Mutating a minibinder against a Burkholderiaceae substrate-binding protein

The starting design is a 65-residue, four-helix minibinder lying along a helix of its target, a Burkholderiaceae substrate-binding domain-containing protein (possibly just one domain of it). All structures and outcomes here are computed predictions, with no experimental check.

Target: MAGATAAWLIGQWLGERSGKVLVTLSDERFRGEEEREISFRRALRSRYPKLGLIDASGGHGLDAATGERVRAALGRRREIVAVYSMGGGNAAIVAALEARRLAPVCFVGHDLDRDNIRLLRDGRLHAVLHHDLRQDLRAACQHLMHFHRLLPAGAIAPCSSLVVITPENIPAHIAARFA

Starting binder: GFSRNQVVKMLRILGINSEEEIEKFLKLGPNSVEEFVEALLKLKDAKKIEKQVDKVLEKLEKEEQ

A model of the two together, with the target as the first chain:
């Protein structure tokens, strides 16, 4: 779901452009990140065949390691038109691209944190696929209460849905956490 | 599904901050709310987490308002 959404955003944003999309995962073997990658690759191949991929995965969510992997994957390439970051480290990705004077037309990431909110507002990150983890955690806690017979199943809150965040719809209560 | 970083963030909100405990969780690789709950139950500190659940739910409810 999320990977297909990212592919649609990038493909529509790029229009008729061809080129390479830089993709990053923090851990290639983590199932949720693998699912993002599989659905992204499938959607790109089927709907946006002019776009190729450059893989800079394996940074383990660490800024320094992510930056090193991106720099290695870029080499001397200048045809990076977009980025899909599936596992974090976006400030380091931006830094590595800017050191090469590269500015992708479309950069899609995940989660709203201090760095990503700043990068969205700066125009260096273009969209964030947001998943309300606090809502998911509430559902998890309520499942635990149900397991221990402290809460009926009907009282368990629904899990979160994916929301596309741009600079124009950053939730105020999330932005306030990092003001 | 959850990324590695998302699982870690949820664990820290629950008050699970030990790097050792976090790595045990990551090895289980929970990829849904149900799998996350199963992992919590498997790792033996259910009663400790149970005592914290009410506090966590109160905190999460306030942040939604």
């Amino acid at each position: 779901m999320a990977g297909a959404t990212a592919a649609w955003l990038i493909g529509q944003w790029l229009g008729e452009r061809s080129g390479k999309v830089l993709v990053t995962l923090s851990d290639e073997r983590f199932r949720g990140e693998e699912e993002r990658e599989i659905s992204f690759r499938r959607a790109l191949r089927s709907r946006y065949p002019k776009l190729g991929l450059i893989d800079a995965s394996g940074g383990h969510g660490l800024d320094a390691a992510t930056g090193e992997r991106v720099r290695a994957a870029l080499g001397r390439r200048r045809e990076i038109v977009a980025v899909y970051s599936m596992g974090g480290g976006n400030a380091a990705i931006v830094a590595a691209l800017e050191a090469r004077r590269l500015a992708p037309v479309c950069f899609v990431g995940h989660d709203l944190d201090r760095d990503n909110i700043r990068l969205l507002r700066d125009g260096r990150l273009h969209a964030v696929l947001h998943h309300d983890l606090r809502q998911d955690l509430r559902a998890a806690c309520q499942h635990l209460m149900h397991f221990h017979r402290l809460l009926p199943a009907g009282a368990i809150a629904p899990c979160s849905s994916l929301v596309v965040i741009t600079p124009e719809n950053i939730p105020a209560h999330i932005a306030a956490r990092f003001a | 599904g959850f990324s590695r970083n998302q699982v870690v963030k949820m664990l820290r909100i629950l008050g699970i901050n030990s790097e050792e405990e976090i790595e045990k969780f990551l090895k289980l690789g929970p990829n849904s709310v149900e799998e996350f709950v199963e992992a919590l139950l498997k790792l033996k500190d259910a009663k400790k987490i149970e005592k914290q659940v009410d506090k966590v739910l109160e905190k999460l409810e306030k942040e939604e308002q």

The binder's first, third and fourth helices cover a largely hydrophobic stretch from target Leu133 to His148. Its first two helices also meet target Phe30, while its glutamates form salt bridges with target Arg31, Arg134 and Arg138.

Round 1 applies p.Met10Phe and p.Gly29Glu, which together are predicted to disfavor binding. Binder Phe10 adds target Leu137 to its Leu133 contact, and Glu29 settles against target Phe30 and Arg31. However, binder Phe2 loses target Leu133 and Asp136, perhaps crowded out by the new ring. Both mutations are dropped.

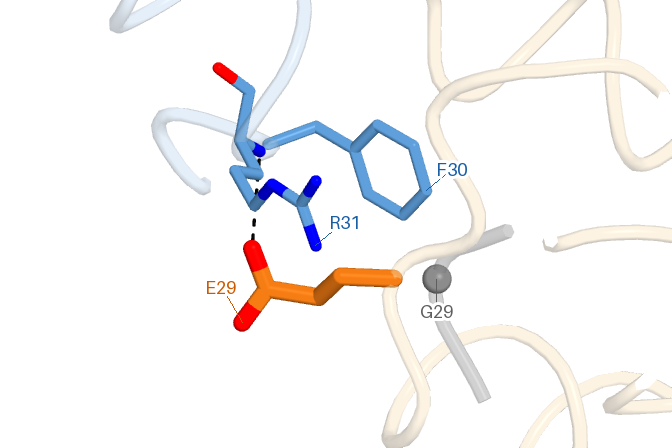
Binder p.Gly29Glu beside target Phe30 and Arg31, with the old side chain gray, the new one orange and target residues blue. Only one of the repeated predictions is pictured each time, with dashes for its possible hydrogen bonds; some don't hold up in repeat predictions, and the text doesn't count them.

Round 2 assesses p.Phe2Leu, and the binder is expected to underperform the starting design. The loop phenylalanine rests against target Leu133 and Asp136, whereas leucine only grazes target Phe30 and Gly32. A smaller, branched side chain apparently cannot fill the ring's place, so Phe2 stays.

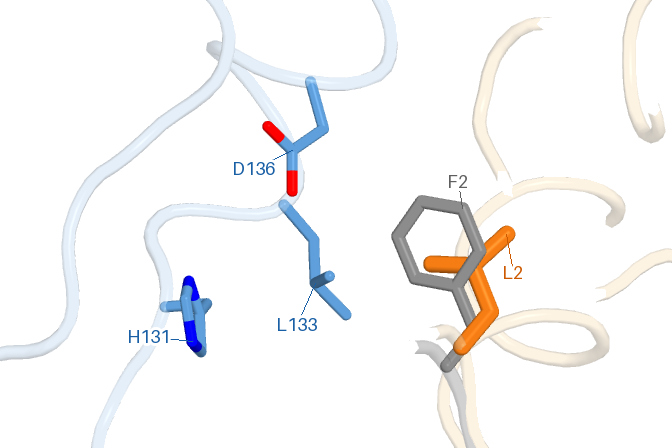
Binder p.Phe2Leu with target His131, Leu133 and Asp136.

For p.Pro30Val in round 3, the predicted outlook is negative. Both residues merely brush the target near Phe30, so contacts explain little. Proline may help by stiffening this binder loop, and it is kept.

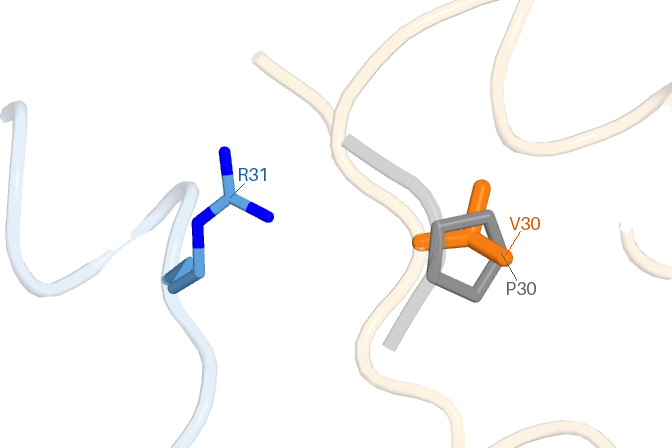
Binder p.Pro30Val with target Arg31.

Under p.Glu64Pro in round 4, modelled affinity hardly moves. The salt bridge to target Arg138 disappears, suggesting that this pairing at the binder's tip contributes little. The mutation is not adopted.

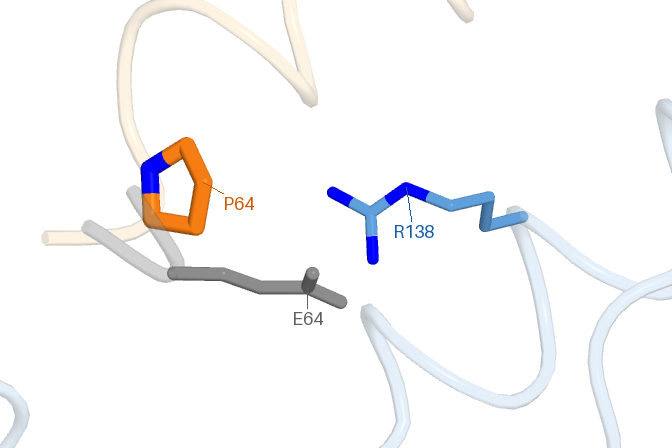
Binder p.Glu64Pro with target Arg138.

With p.Phe2Tyr in round 5, predicted binding is higher. Tyrosine keeps the ring against target Leu133 and adds a hydrogen bond to target Asp136. Its hydroxyl plausibly suits a spot where a hydrophobic side chain neighbors a carboxylate. This becomes the best design so far.

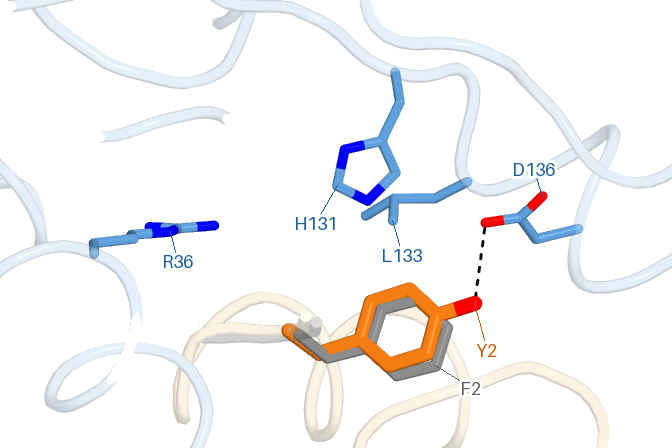
Binder p.Phe2Tyr with target Arg36, His131, Leu133 and Asp136.

In round 6, the binder bearing p.Val33Asp, p.Ile49Leu and p.Glu50Lys is predicted to fall far short of the best design so far. Binder Val33 sits against target Asp136, Ala139 and Ala140, but aspartate makes no lasting contact, possibly repelled by Asp136. Binder Leu49 gains target Leu144, Lys50 trades target His148 for Met145, and Tyr2 loses its hydrogen bond to Asp136. The blame cannot be divided, and all three are discarded.

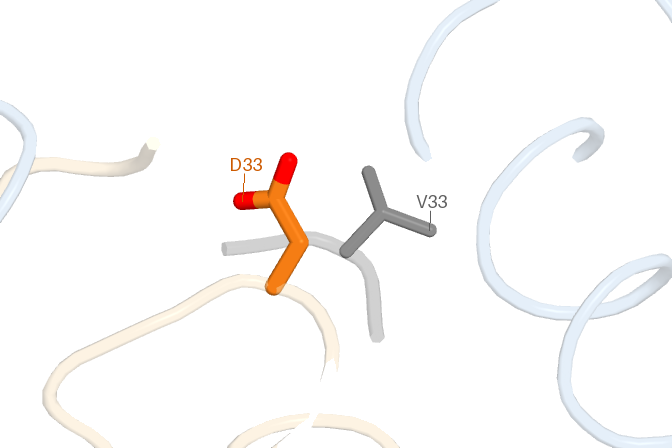
Binder p.Val33Asp, with the old binder laid onto the new pose and no target residue near enough to draw.

Round 7 applies p.Val7Ile, p.Met10Ala and p.Leu60Ile, a set predicted to disfavor binding strongly. Binder Ile7 retains target Phe30, Ala10 touches target Leu133 and Leu137, and Ile60 swaps target Arg138 for Leu137. Binder Tyr2 slips off Leu133, so removing methionine's bulk may unsettle that corner. None is kept.

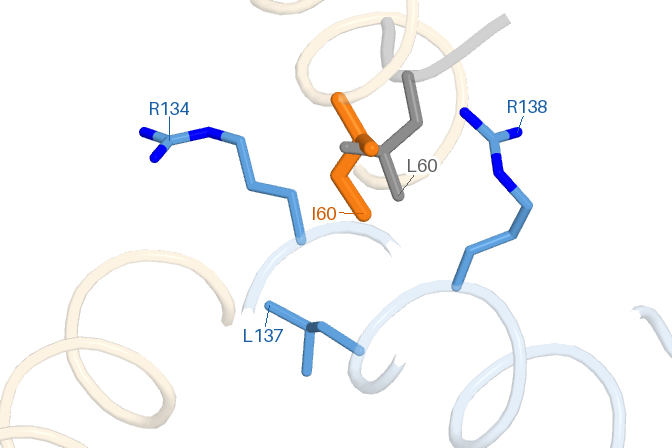
Binder p.Leu60Ile with target Arg134, Leu137 and Arg138.

Round 8 assesses p.Arg4Gln, p.Phe36Tyr and p.Leu40Ile, and the binder is expected to do much worse than the best design so far. Binder Gln4 preserves the contacts with target Phe30 and Glu33, but Tyr36 loses target Leu137 and Ile40 loses a faint touch on target Leu144. A hydroxyl and a beta-branched residue could disturb the third helix's packing, though neither is tested alone. The set is dropped.

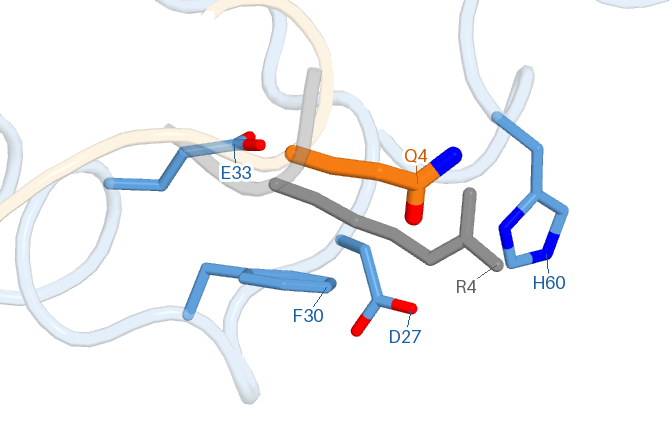
Binder p.Arg4Gln with target Asp27, Phe30, Glu33 and His60.

For p.Leu41Phe in round 9, the computed outlook is neutral. Either side chain lies against target Leu144 and Phe147, so this patch seems to accept a larger hydrophobic group without rewarding it. Leucine stays.

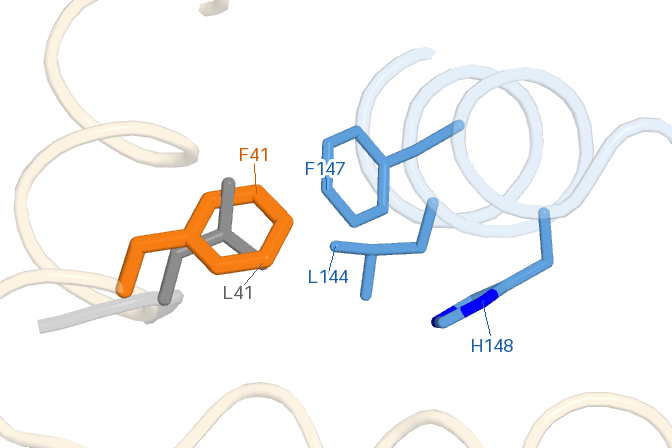
Binder p.Leu41Phe with target Leu144, Phe147 and His148.

Under p.Tyr2Phe and p.Val56Lys in round 10, predicted affinity drops sharply. The reversion removes the hydrogen bond to target Asp136, undoing round 5. Binder Lys56 also gives up valine's contact with target Cys141, and a charge probably fits that nonpolar spot poorly. Neither is carried forward.

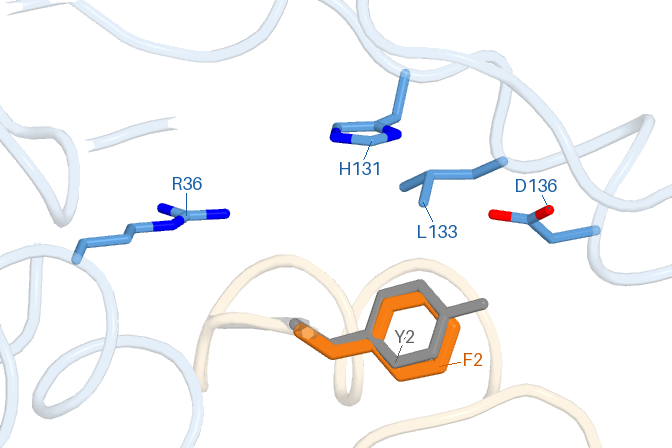
Binder p.Tyr2Phe with target Arg36, His131, Leu133 and Asp136.

With p.Leu60Ile alone in round 11, modelled binding is steady. Isoleucine keeps target Arg134 and Arg138 and adds Leu137. Leucine is retained, but the result suggests that round 7's loss involves binder position 7, position 10 or both.

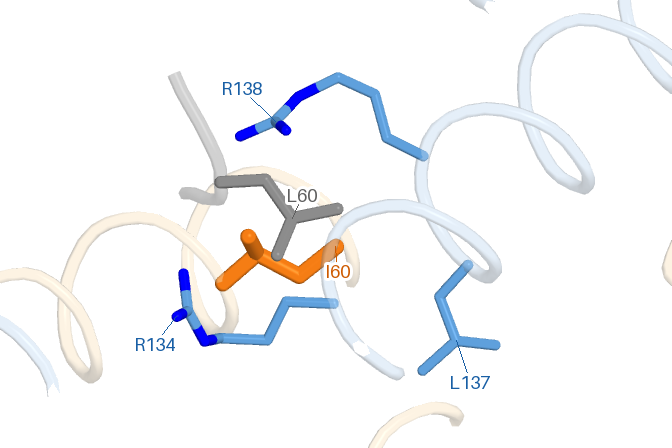
Binder p.Leu60Ile with target Arg134, Leu137 and Arg138.

In round 12, the binder bearing p.Lys44Tyr and p.Ala46Pro is predicted to outperform the best design so far. Binder position 44 has no stable target contact either way. Where alanine only skims target His148, Pro46 nestles against Phe147 and His148, with a backbone hydrogen bond to the latter. Proline often suits the start of a helix, as here, but its contribution is not isolated. Both mutations are kept.

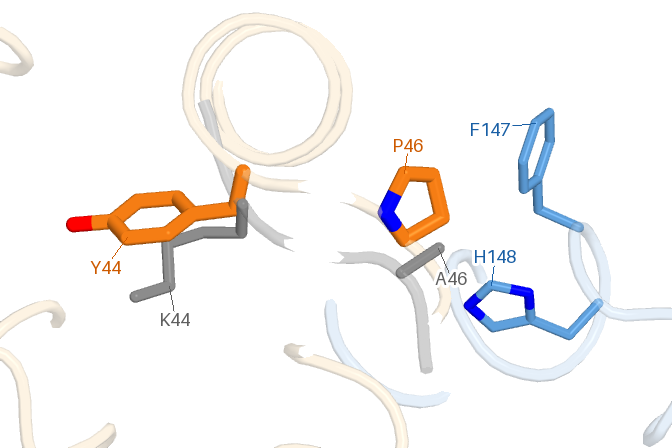
Binder p.Ala46Pro and p.Lys44Tyr with target Phe147 and His148.

Round 13 applies p.Gly29Gln and p.Glu63Leu, which are expected to disfavor binding. Binder Gln29 gains contact with target Phe30 and Arg31, while Leu63 stays beside target Arg134 but forfeits the salt bridge. The cost could lie in that charge pair or, as in round 1, in replacing a flexible loop glycine. Both are dropped.

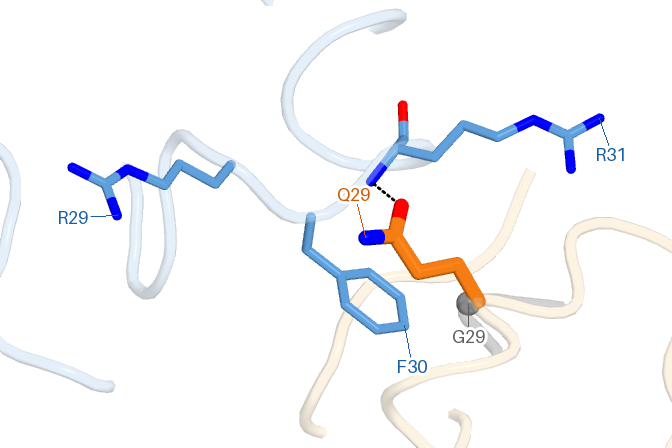
Binder p.Gly29Gln with target Arg29, Phe30 and Arg31.

Round 14 assesses p.Glu50Leu, p.Val53Ala and p.Asp54His, and the binder is predicted to beat the best design so far. Binder Leu50 adds target Met145 to His148 and Leu150, Ala53 keeps target Cys141 and Leu144, and His54 stays on Met145. Binder Val56 now reaches target Leu137 and Cys141. Shedding two acids along this hydrophobic surface may help, as may a smaller residue letting the helix sit closer. All three go forward together.

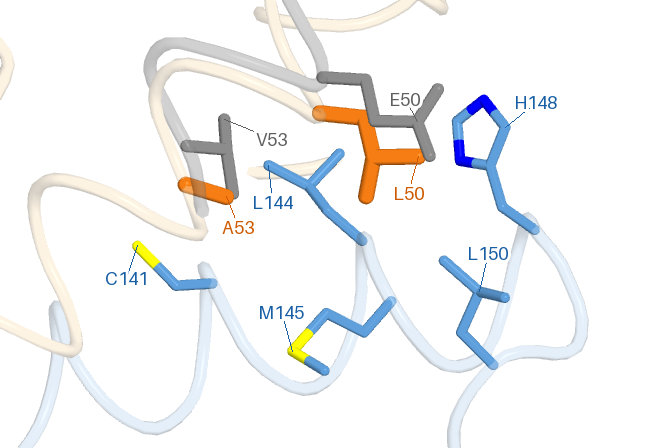
Binder p.Glu50Leu and p.Val53Ala with target Cys141, Leu144, Met145, His148 and Leu150.

For p.Asn31Asp, p.Val33Ser and p.Leu60Met in round 15, the predicted outlook is strongly negative. Binder Asp31 replaces a hydrogen bond to target Glu35 with a likely repulsion, and Ser33 barely reaches the target Asp136, Ala139 and Ala140 surface that valine covers. Binder Met60 adds target Leu137, apparently without compensating. None is retained.

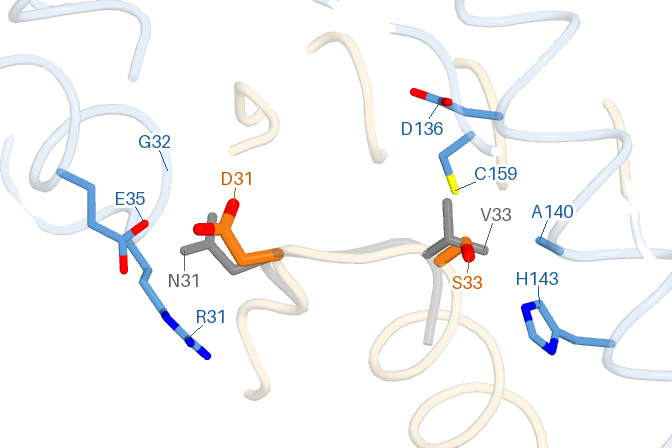
Binder p.Val33Ser and p.Asn31Asp with target Arg31, Glu35, Asp136 and Ala140 among the residues drawn.

Under p.Glu35Trp and p.Leu60Asp in round 16, computed affinity falls steeply. Binder Trp35 touches target Arg31 but cannot keep the salt bridge. Binder Asp60 forms one with target Arg134, yet loses leucine's packing against Arg134 and Arg138, whose long stems may prefer a hydrophobic partner. Both are rejected.

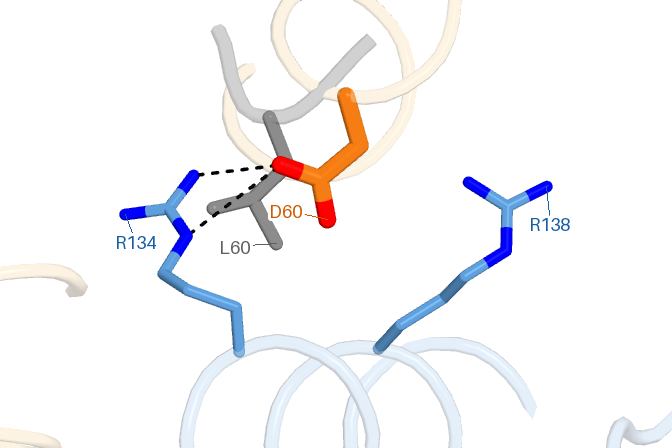
Binder p.Leu60Asp with target Arg134 and Arg138.

With p.Tyr2Ile in round 17, predicted binding is lower. Isoleucine loses target Leu133 and the hydrogen bond to Asp136, and binder residues 3 to 5 lose contacts with target Glu33 and Gly87. As in round 2, an aromatic ring seems to anchor this end, so tyrosine stays.

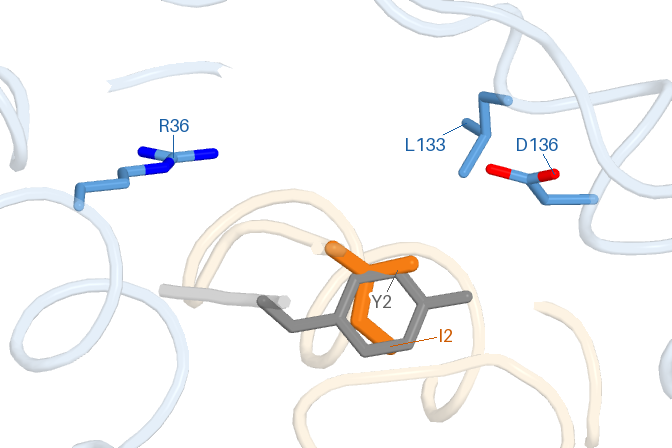
Binder p.Tyr2Ile with target Arg36, Leu133 and Asp136.

The overall best comes from round 14 and carries p.Phe2Tyr, p.Lys44Tyr, p.Ala46Pro, p.Glu50Leu, p.Val53Ala and p.Asp54His. It is predicted to bind far better than the start, with a confidently modelled interface, although Pro46's earlier contacts are not among its steady ones.

Final binder: GYSRNQVVKMLRILGINSEEEIEKFLKLGPNSVEEFVEALLKLYDPKKILKQAHKVLEKLEKEEQ

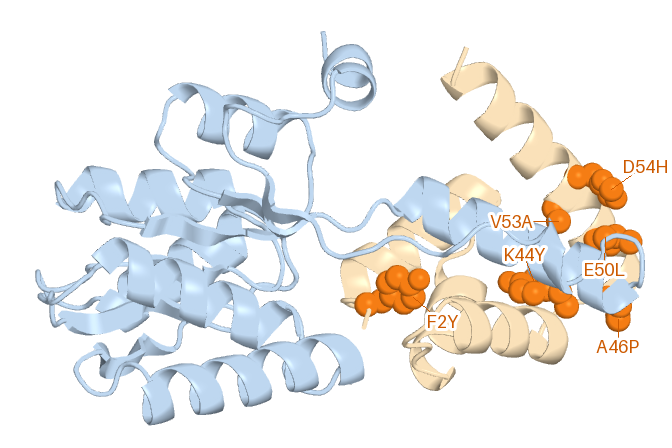
The final complex, with the target pale blue, the binder pale orange and side chains that differ from the start as orange spheres.

For this target, the predictions favor an aromatic residue at binder position 2, preferably tyrosine, to meet target Leu133 and Asp136. They also favor hydrophobic cover along that target helix, from binder Met10, Val33, Phe36, Val37, Leu41, Val56 and Leu60, with phenylalanine tolerated at 41 and isoleucine at 60. Near target Met145 and His148, binder Leu50, Ala53 and His54 are favored as a group, as is Pro46 together with Tyr44. Around the edge, the preferred designs keep binder Asn31 facing target Glu35, and binder Glu35 and Glu63 paired with target Arg31 and Arg134.

The predictions argue against leucine or isoleucine at binder position 2 and against valine in place of Pro30. Less firmly, since these mutations come in groups, they discourage replacing binder Gly29 or Met10, putting polar or charged residues at 33, 56 or 60, and placing an acid beside target Glu35.